Methionine is the signature residue of this site: its flexible, oily side chain recurs across both lobes of our target, the calcium sensor calmodulin.

Here is the target: MGDEQLTEEQIAEFKEAFSLFDKDGDGTITTKELGTVMRSLGQNPTEAELQDMINEVDADGNGTIDFPEFCTLMARKMKDTDSEEELKEAFRVFDKDGNGFISAAELRHIMTNLGEKLTDEEVDEMLREADIDGDGQINYEEFVKVMMAK

And here is the starting minibinder, 78 residues long: SERERRIRRLERRHRRAVREAFFYYLRKFARESARILLGPGSEEEKERRVEEVFRRIRSEFMLEHMFAEALFIVRIRR

Structure prediction before any mutation:
Amino acid sequence: MGDEQLTEEQIAEFKEAFSLFDKDGDGTITTKELGTVMRSLGQNPTEAELQDMINEVDADGNGTIDFPEFCTLMARKMKDTDSEEELKEAFRVFDKDGNGFISAAELRHIMTNLGEKLTDEEVDEMLREADIDGDGQINYEEFVKVMMAK
Amino acid sequence: SERERRIRRLERRHRRAVREAFFYYLRKFARESARILLGPGSEEEKERRVEEVFRRIRSEFMLEHMFAEALFIVRIRR
């Protein structure tokens, strides 16, 4: 269930955060503006990465992010359409041996690359609850529980 | 001090929000890649499409993470 109502304070915070990107105040964030902020925070995104980032939220296809789109992303409460069983079925596709485990090295690699801006310590903390015995195999039914815990 | 306690509280909230967003996108990647692997196509075509899904989902997380950083900066300044 999503809670889409924003308080006046939340809207003010979102406007201020949006203005960090929208420096000319025209109501949109371009790839140029996004890249400028990311570089000021020590990151070095490629142009393709910037395009991909904007494309994922750009509902009208004009190559920019407007404030309503920013607010939708920031205020999104994930509607939980994933059931634990559906997620287990998805991970079972990666379980080549059908034994209830997936490669810990492969999963760690995916998590590290997906969360490139996360520290190694953050990734390790997320994996710690699911890495039952450290033998290079992850019990994905347990990992699903970790991922769905709030 | 009171300000230091407020900053630590905001840091904990930020880390929790980033963790929740990261797990959301990891679940999304698992679900979408499984659909490709169970569908039609050669093994090579499936691998290419899974890589495309991975890149797209990484970009979605990077954007949400960057916006969360901006919001954290705003909250710290207040």

Its first helix lies mainly against calmodulin's C-terminal lobe, and its second mainly against the N-terminal lobe. Every structure and outcome here is computed, not measured. We compare each design with the best so far, which we call the reference.

## Design 1: L38F

The L38F variant is predicted to bind much like the reference, so we keep leucine. On the first helix, Leu38 rests against the target's Val93, while phenylalanine only grazes its Glu89 and Arg92. The larger ring seems to find no pocket to fill.

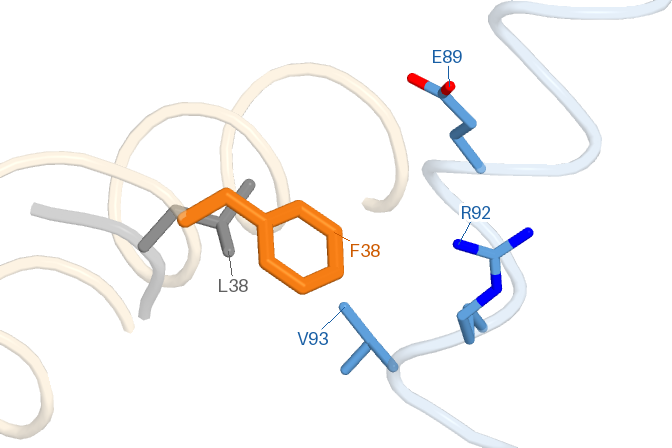
L38F, with the old side chain gray, the new one orange, and target residues Glu89, Arg92 and Val93 blue. In every panel, a dashed line is a polar contact in that particular model; the discussion ignores those that don't recur across predictions.

## Design 2: F54M

Swap in F54M and we get a stronger predicted binder, which becomes the reference. On the second helix, Phe54 touches the target's Asn113 and Leu114. Methionine keeps both and also reaches Ile110, perhaps because a flexible chain settles where a rigid ring cannot. Nearby, the binder's Arg58 gains a salt bridge to the target's Glu116.

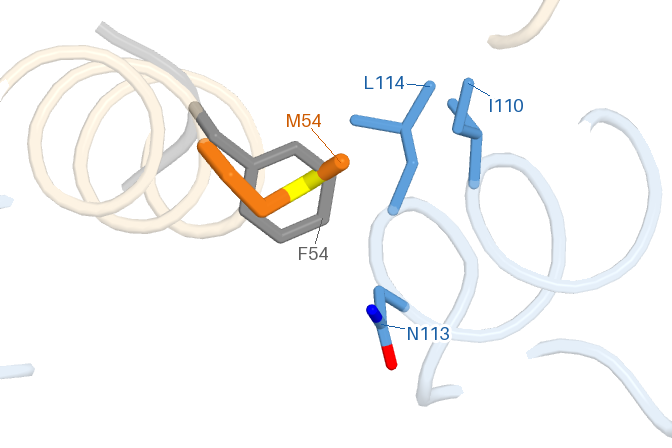
F54M beside the target's Ile110, Asn113 and Leu114.

## Design 3: A30F

Given A30F, predicted binding rises sharply, and we carry the substitution forward. Ala30, on the first helix, reaches only the target's Phe91. Phenylalanine extends to Phe94, Leu107 and Ile110 as well. The likely explanation is that it fills a hydrophobic pocket that a methyl group leaves mostly empty.

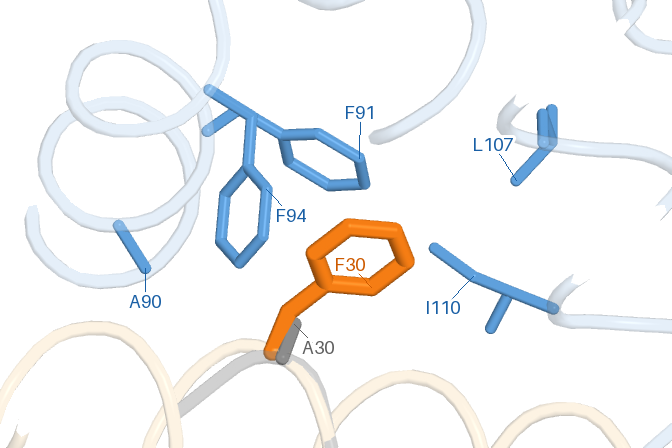
A30F among the target's Phe91, Phe94, Leu107 and Ile110.

## Design 4: F30N

Set F30N against the reference, and its computed binding is far inferior. Asparagine makes a hydrogen bond to the backbone of the target's Leu87 and touches Ala90 and Phe91, but lets go of Phe94, Leu107 and Ile110. That bond appears to be poor compensation for the lost nonpolar contact, and Phe30 stays.

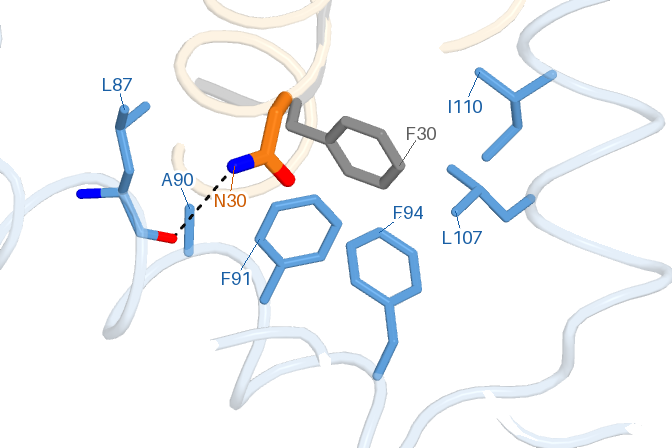
F30N with the target's Leu87, Phe91, Phe94, Leu107 and Ile110.

## Design 5: E60L

The E60L variant is about level with the reference in predicted binding and is set aside. Glu60, on the second helix, sits close to the target's Glu56, negative against negative. Leucine keeps the contact and removes the charge, so that repulsion may cost little.

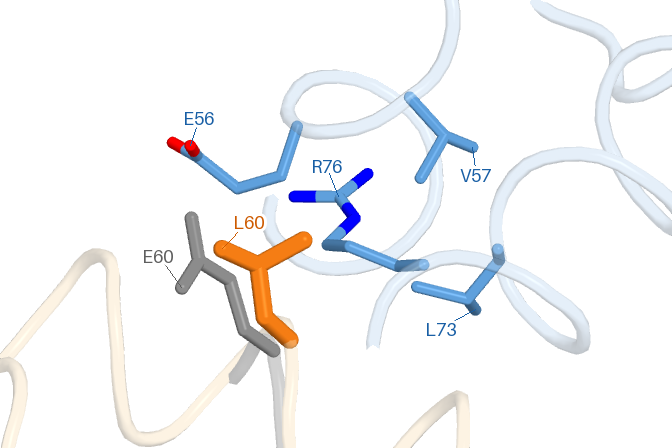
E60L near the target's Glu56, Val57, Leu73 and Arg76.

## Design 6: R58M, A68M, A70M

Swap in R58M, A68M and A70M, all on the second helix, and the design is expected to bind like the reference, so we keep none. Met58 stays against the target's Asn113 and Leu114 but gives up arginine's hydrogen bond and its salt bridge to Glu116. Met68, like alanine, merely brushes the target's Met74. Met70 leaves the target's Ala17 and adds Leu20, Val37 and Leu41. Gains and losses may cancel, but we cannot separate them.

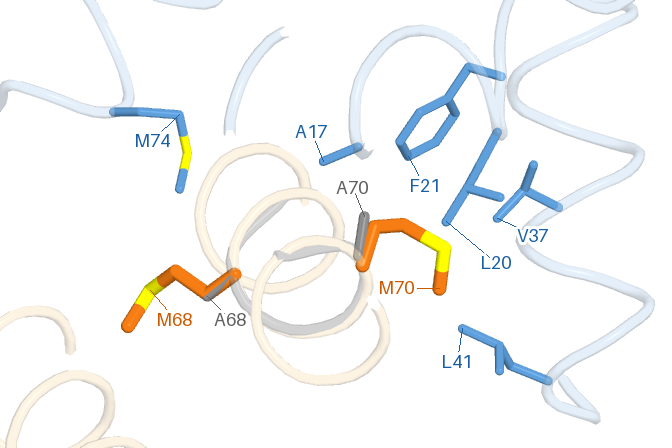
A70M and A68M with the target's Ala17, Leu20, Phe21, Val37, Leu41 and Met74.

## Design 7: F22L, F29Y, I57Y

With F22L, F29Y and I57Y together, modelled binding rises, and all three enter the reference. On the first helix, Leu22 holds the target's Leu114 and Met126 but loses Met111, Gly115 and Leu118, while Tyr29 meets the target's Ile110 as phenylalanine does. On the second, Tyr57, like isoleucine, hardly reaches the target's Leu114.

Elsewhere, the binder's Leu26 gains the target's Leu107, and the binder's Arg55 pairs with its Asp52 and Glu56. Contacts at the substituted positions do not explain the improvement, and no single substitution can take the credit.

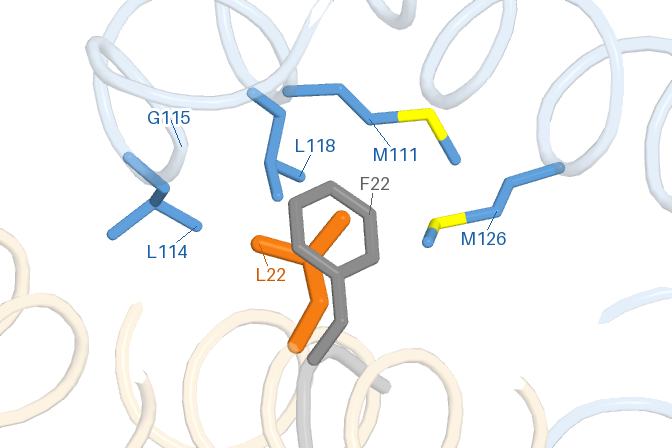
F22L beside the target's Met111, Leu114, Gly115, Leu118 and Met126.

## Design 8: L22F, R31I, M66V

Compare L22F, R31I and M66V with the reference, and predicted binding is indistinguishable, so the reference stands. Phe22 recovers the target's Met111, Gly115 and Leu118. Ile31 gives up salt bridges to the target's Asp82 and Glu86, and Val66 exchanges its Gln43 for Phe21. Here a wider footprint at position 22 comes with no net gain.

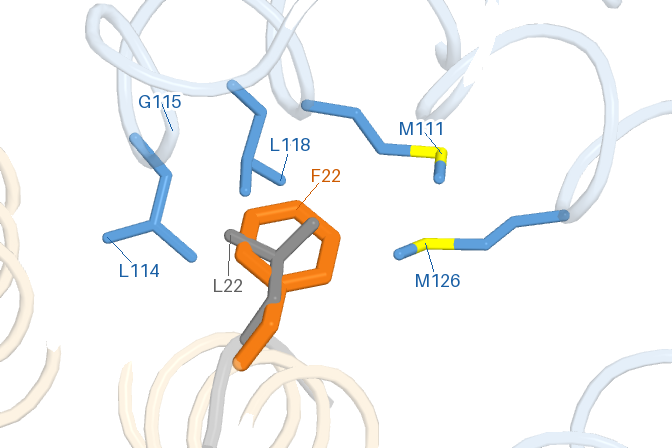
L22F facing the target's Met111, Leu114, Gly115, Leu118 and Met126.

## Design 9: S59V

The S59V variant is a weaker predicted binder, so serine stays. On the second helix, Ser59 lies against the target's Asp52 and Met53. Valine adds Glu56, but the binder's Arg55 loses its salt bridges to those same acids. A branched, nonpolar group may crowd this charged patch.

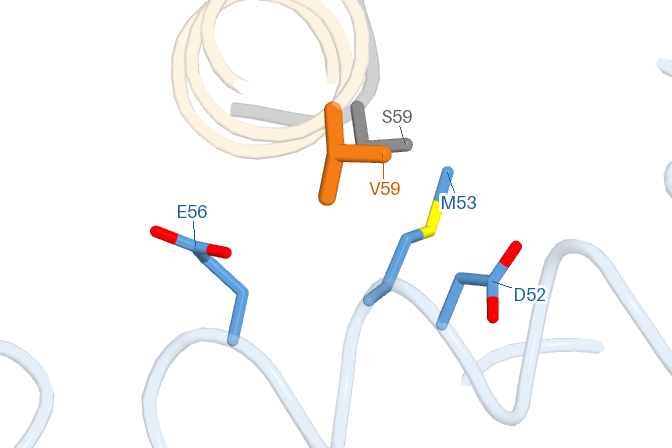
S59V against the target's Asp52, Met53 and Glu56.

## Design 10: R31I

Swap in R31I alone and the design ends up level with the reference in computed binding, so we keep arginine. Isoleucine touches the target's Asp82, Glu86 and Leu87 but cannot form arginine's salt bridges. One turn along the first helix, the binder's Arg35 now pairs with Glu86, which may make up the difference.

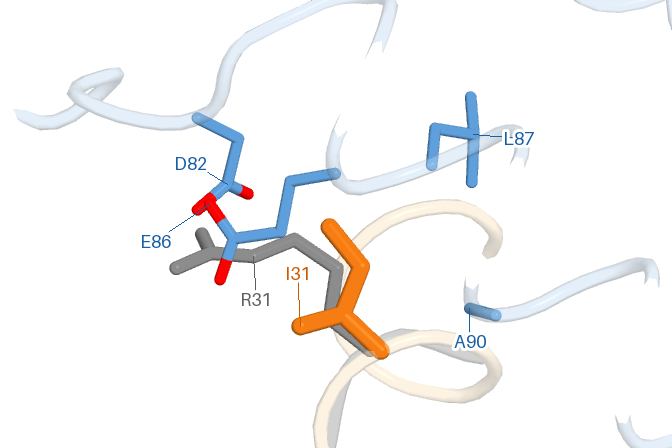
R31I near the target's Asp82, Glu86, Leu87 and Ala90.

## Design 11: R55L

Given R55L, predicted binding stays level, and the reference is unchanged. Arg55 bridges to the target's Asp52 and Glu56, whereas leucine finds no lasting partner. Those bridges therefore look dispensable, which cautions us against using them to explain designs 7 and 9.

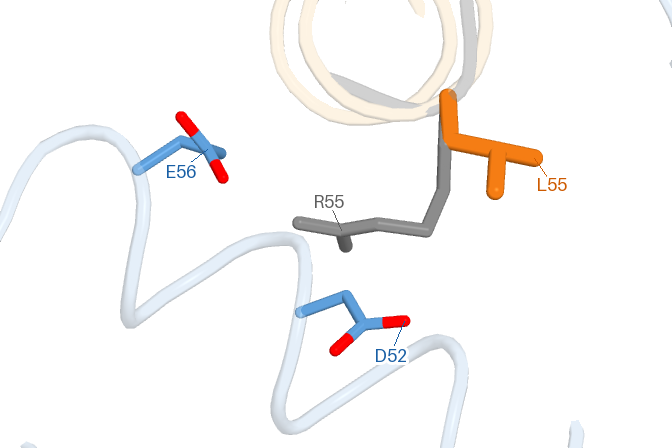
R55L with the target's Asp52 and Glu56.

## Design 12: R27H

Set R27H against the reference, and its modelled binding is inferior, so arginine stays. On the first helix, Arg27 pairs with the target's Asp80 and Asp82 and lies along Leu87 and Met147. Histidine keeps Leu87 and finds Met78, but loses the rest. Shorter and mostly uncharged, it probably cannot serve both the acidic loop and the nonpolar surface.

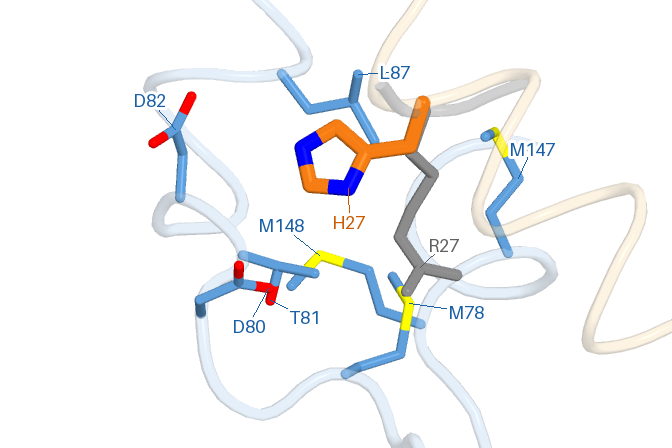
R27H among the target's Met78, Asp80, Asp82, Leu87 and Met147.

## Design 13: F30D

The F30D variant is predicted to bind more weakly and is dropped. Aspartate touches the target's Ala90 and Phe91 but falls short of Phe94, Leu107 and Ile110. As with asparagine, a short polar group seems ill suited to this oily pocket.

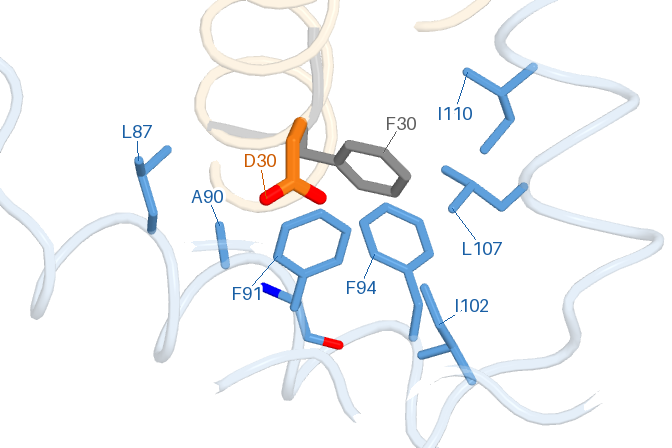
F30D with the target's Ala90, Phe91, Phe94, Leu107 and Ile110.

## Design 14: F67K

Swap in F67K and the predicted binding is weaker, so we keep phenylalanine. On the second helix, Phe67 nestles among the target's Phe21, Ile29, Ile65, Phe70, Leu73 and Met74. Lysine retains only Leu73 and Met74 from that group, with hydrogen bonds to the backbone of Leu73 and Arg76. The loss probably comes from vacating this hydrophobic pocket.

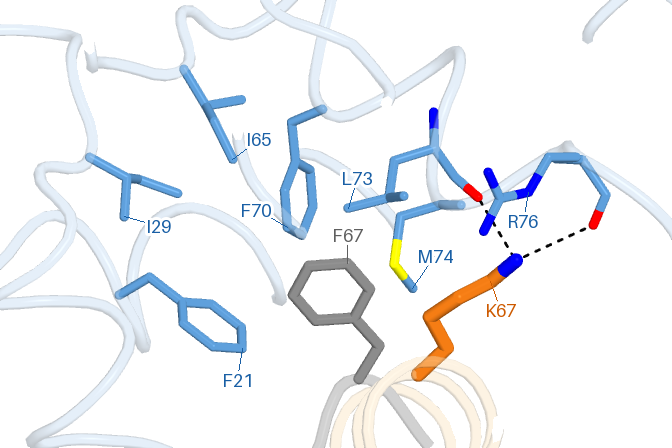
F67K among the target's Phe21, Ile29, Ile65, Phe70, Leu73, Met74 and Arg76.

## Design 15: R31K

With R31K, computed binding holds steady, and the reference stands. Lysine makes the same salt bridges as arginine, to the target's Asp82 and Glu86. Since isoleucine is tolerated too, this position seems not to depend on charge.

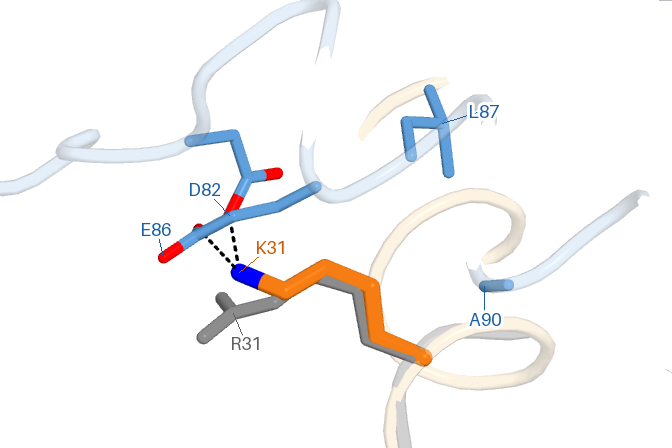
R31K beside the target's Asp82 and Glu86.

## Design 16: E60K, A70I, R78V

Put E60K, A70I and R78V up against the reference, and predicted binding is inferior, so none is kept. Lys60 remains beside the target's Glu56 but loses glutamate's salt bridge to Arg76. Ile70 adds the target's Leu20, Val37 and Leu41. At the binder's tail, Val78 loses arginine's bridges to the target's Glu13 and Glu16. Lost charge pairs may outweigh the added contact, though we cannot assign the blame.

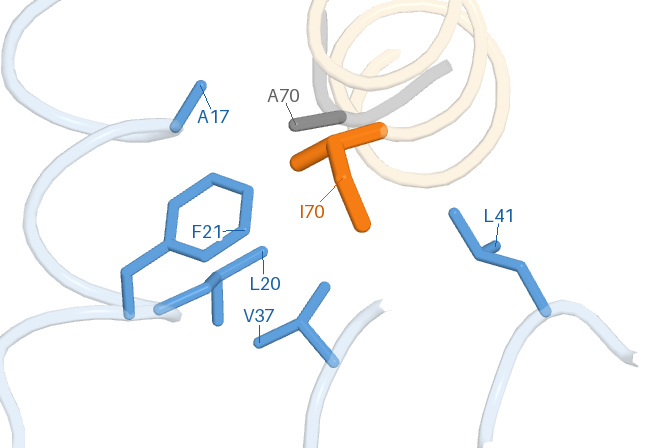
A70I with the target's Ala17, Leu20, Phe21, Val37 and Leu41.

## Design 17: F67W

The F67W variant is a weaker binder by prediction, and Phe67 stays. Tryptophan gains the target's Phe14, Ala17 and Phe18 but loses Ile29, Ile65 and Leu73. The binder's Leu63 also parts from the target's Leu34 and Ile65. The bigger ring apparently sits differently and disturbs its neighbour, so shape seems to matter along with hydrophobicity.

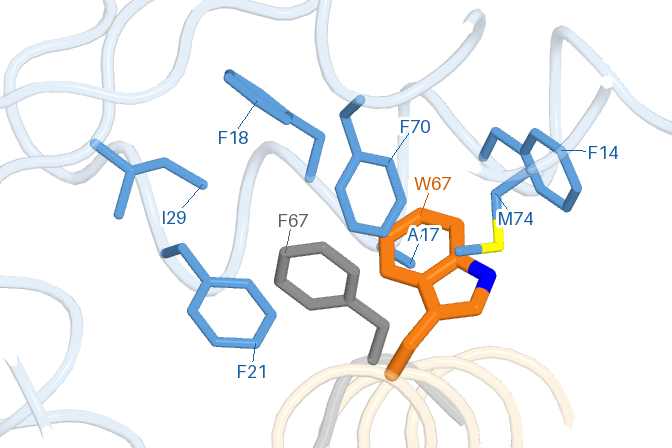
F67W among the target's Phe14, Ala17, Phe18, Phe21, Ile29, Phe70 and Met74.

## Design 18: F30L

Swap in F30L and the design is expected to bind about as well as the reference, which we retain. Leucine keeps the target's Phe91 and Phe94 and adds Leu87, though it misses Leu107 and Ile110. A substantial hydrophobic side chain appears to be enough here, even without an aromatic ring.

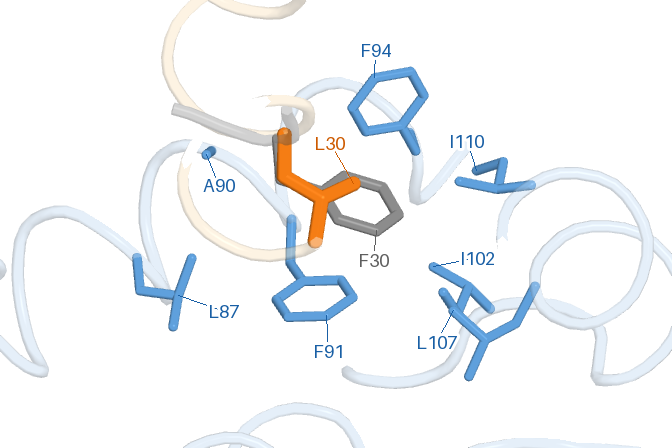
F30L with the target's Leu87, Phe91, Phe94, Leu107 and Ile110.

## What calmodulin asks of a binder

The best of the series is design 7, carrying F22L, F29Y, A30F, F54M and I57Y. Its predicted binding is far better than that of the start, and its interface is modelled with confidence.

Here is its sequence: SERERRIRRLERRHRRAVREALFYYLRKYFRESARILLGPGSEEEKERRVEEVMRRYRSEFMLEHMFAEALFIVRIRR

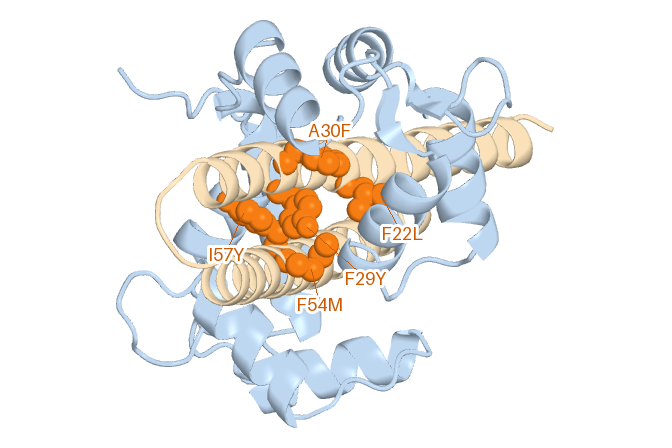
The whole final complex, with the target pale blue, the binder pale orange, and side chains that differ from the start as orange spheres.

The predictions favor a hydrophobic anchor in each lobe. At binder position 30, facing the target's Phe91 and Phe94, they favor phenylalanine or leucine over alanine, asparagine or aspartate. At position 67 they prefer phenylalanine to both charged lysine and bulkier tryptophan. The binder's Phe23, Leu26 and Leu63 supply further nonpolar contact, though no substitution tests them.

Around these anchors, the predictions favor methionine over phenylalanine at 54, arginine over histidine at 27, and serine over valine at 59. Leu22, Tyr29 and Tyr57 are supported only as a group. Positions 31, 38, 55 and 60 tolerate the single substitutions tried, so a salt bridge in a model need not be an important one. Above all, the predictions favor filling both pockets with well-fitting nonpolar side chains and keeping polar or charged groups out of them.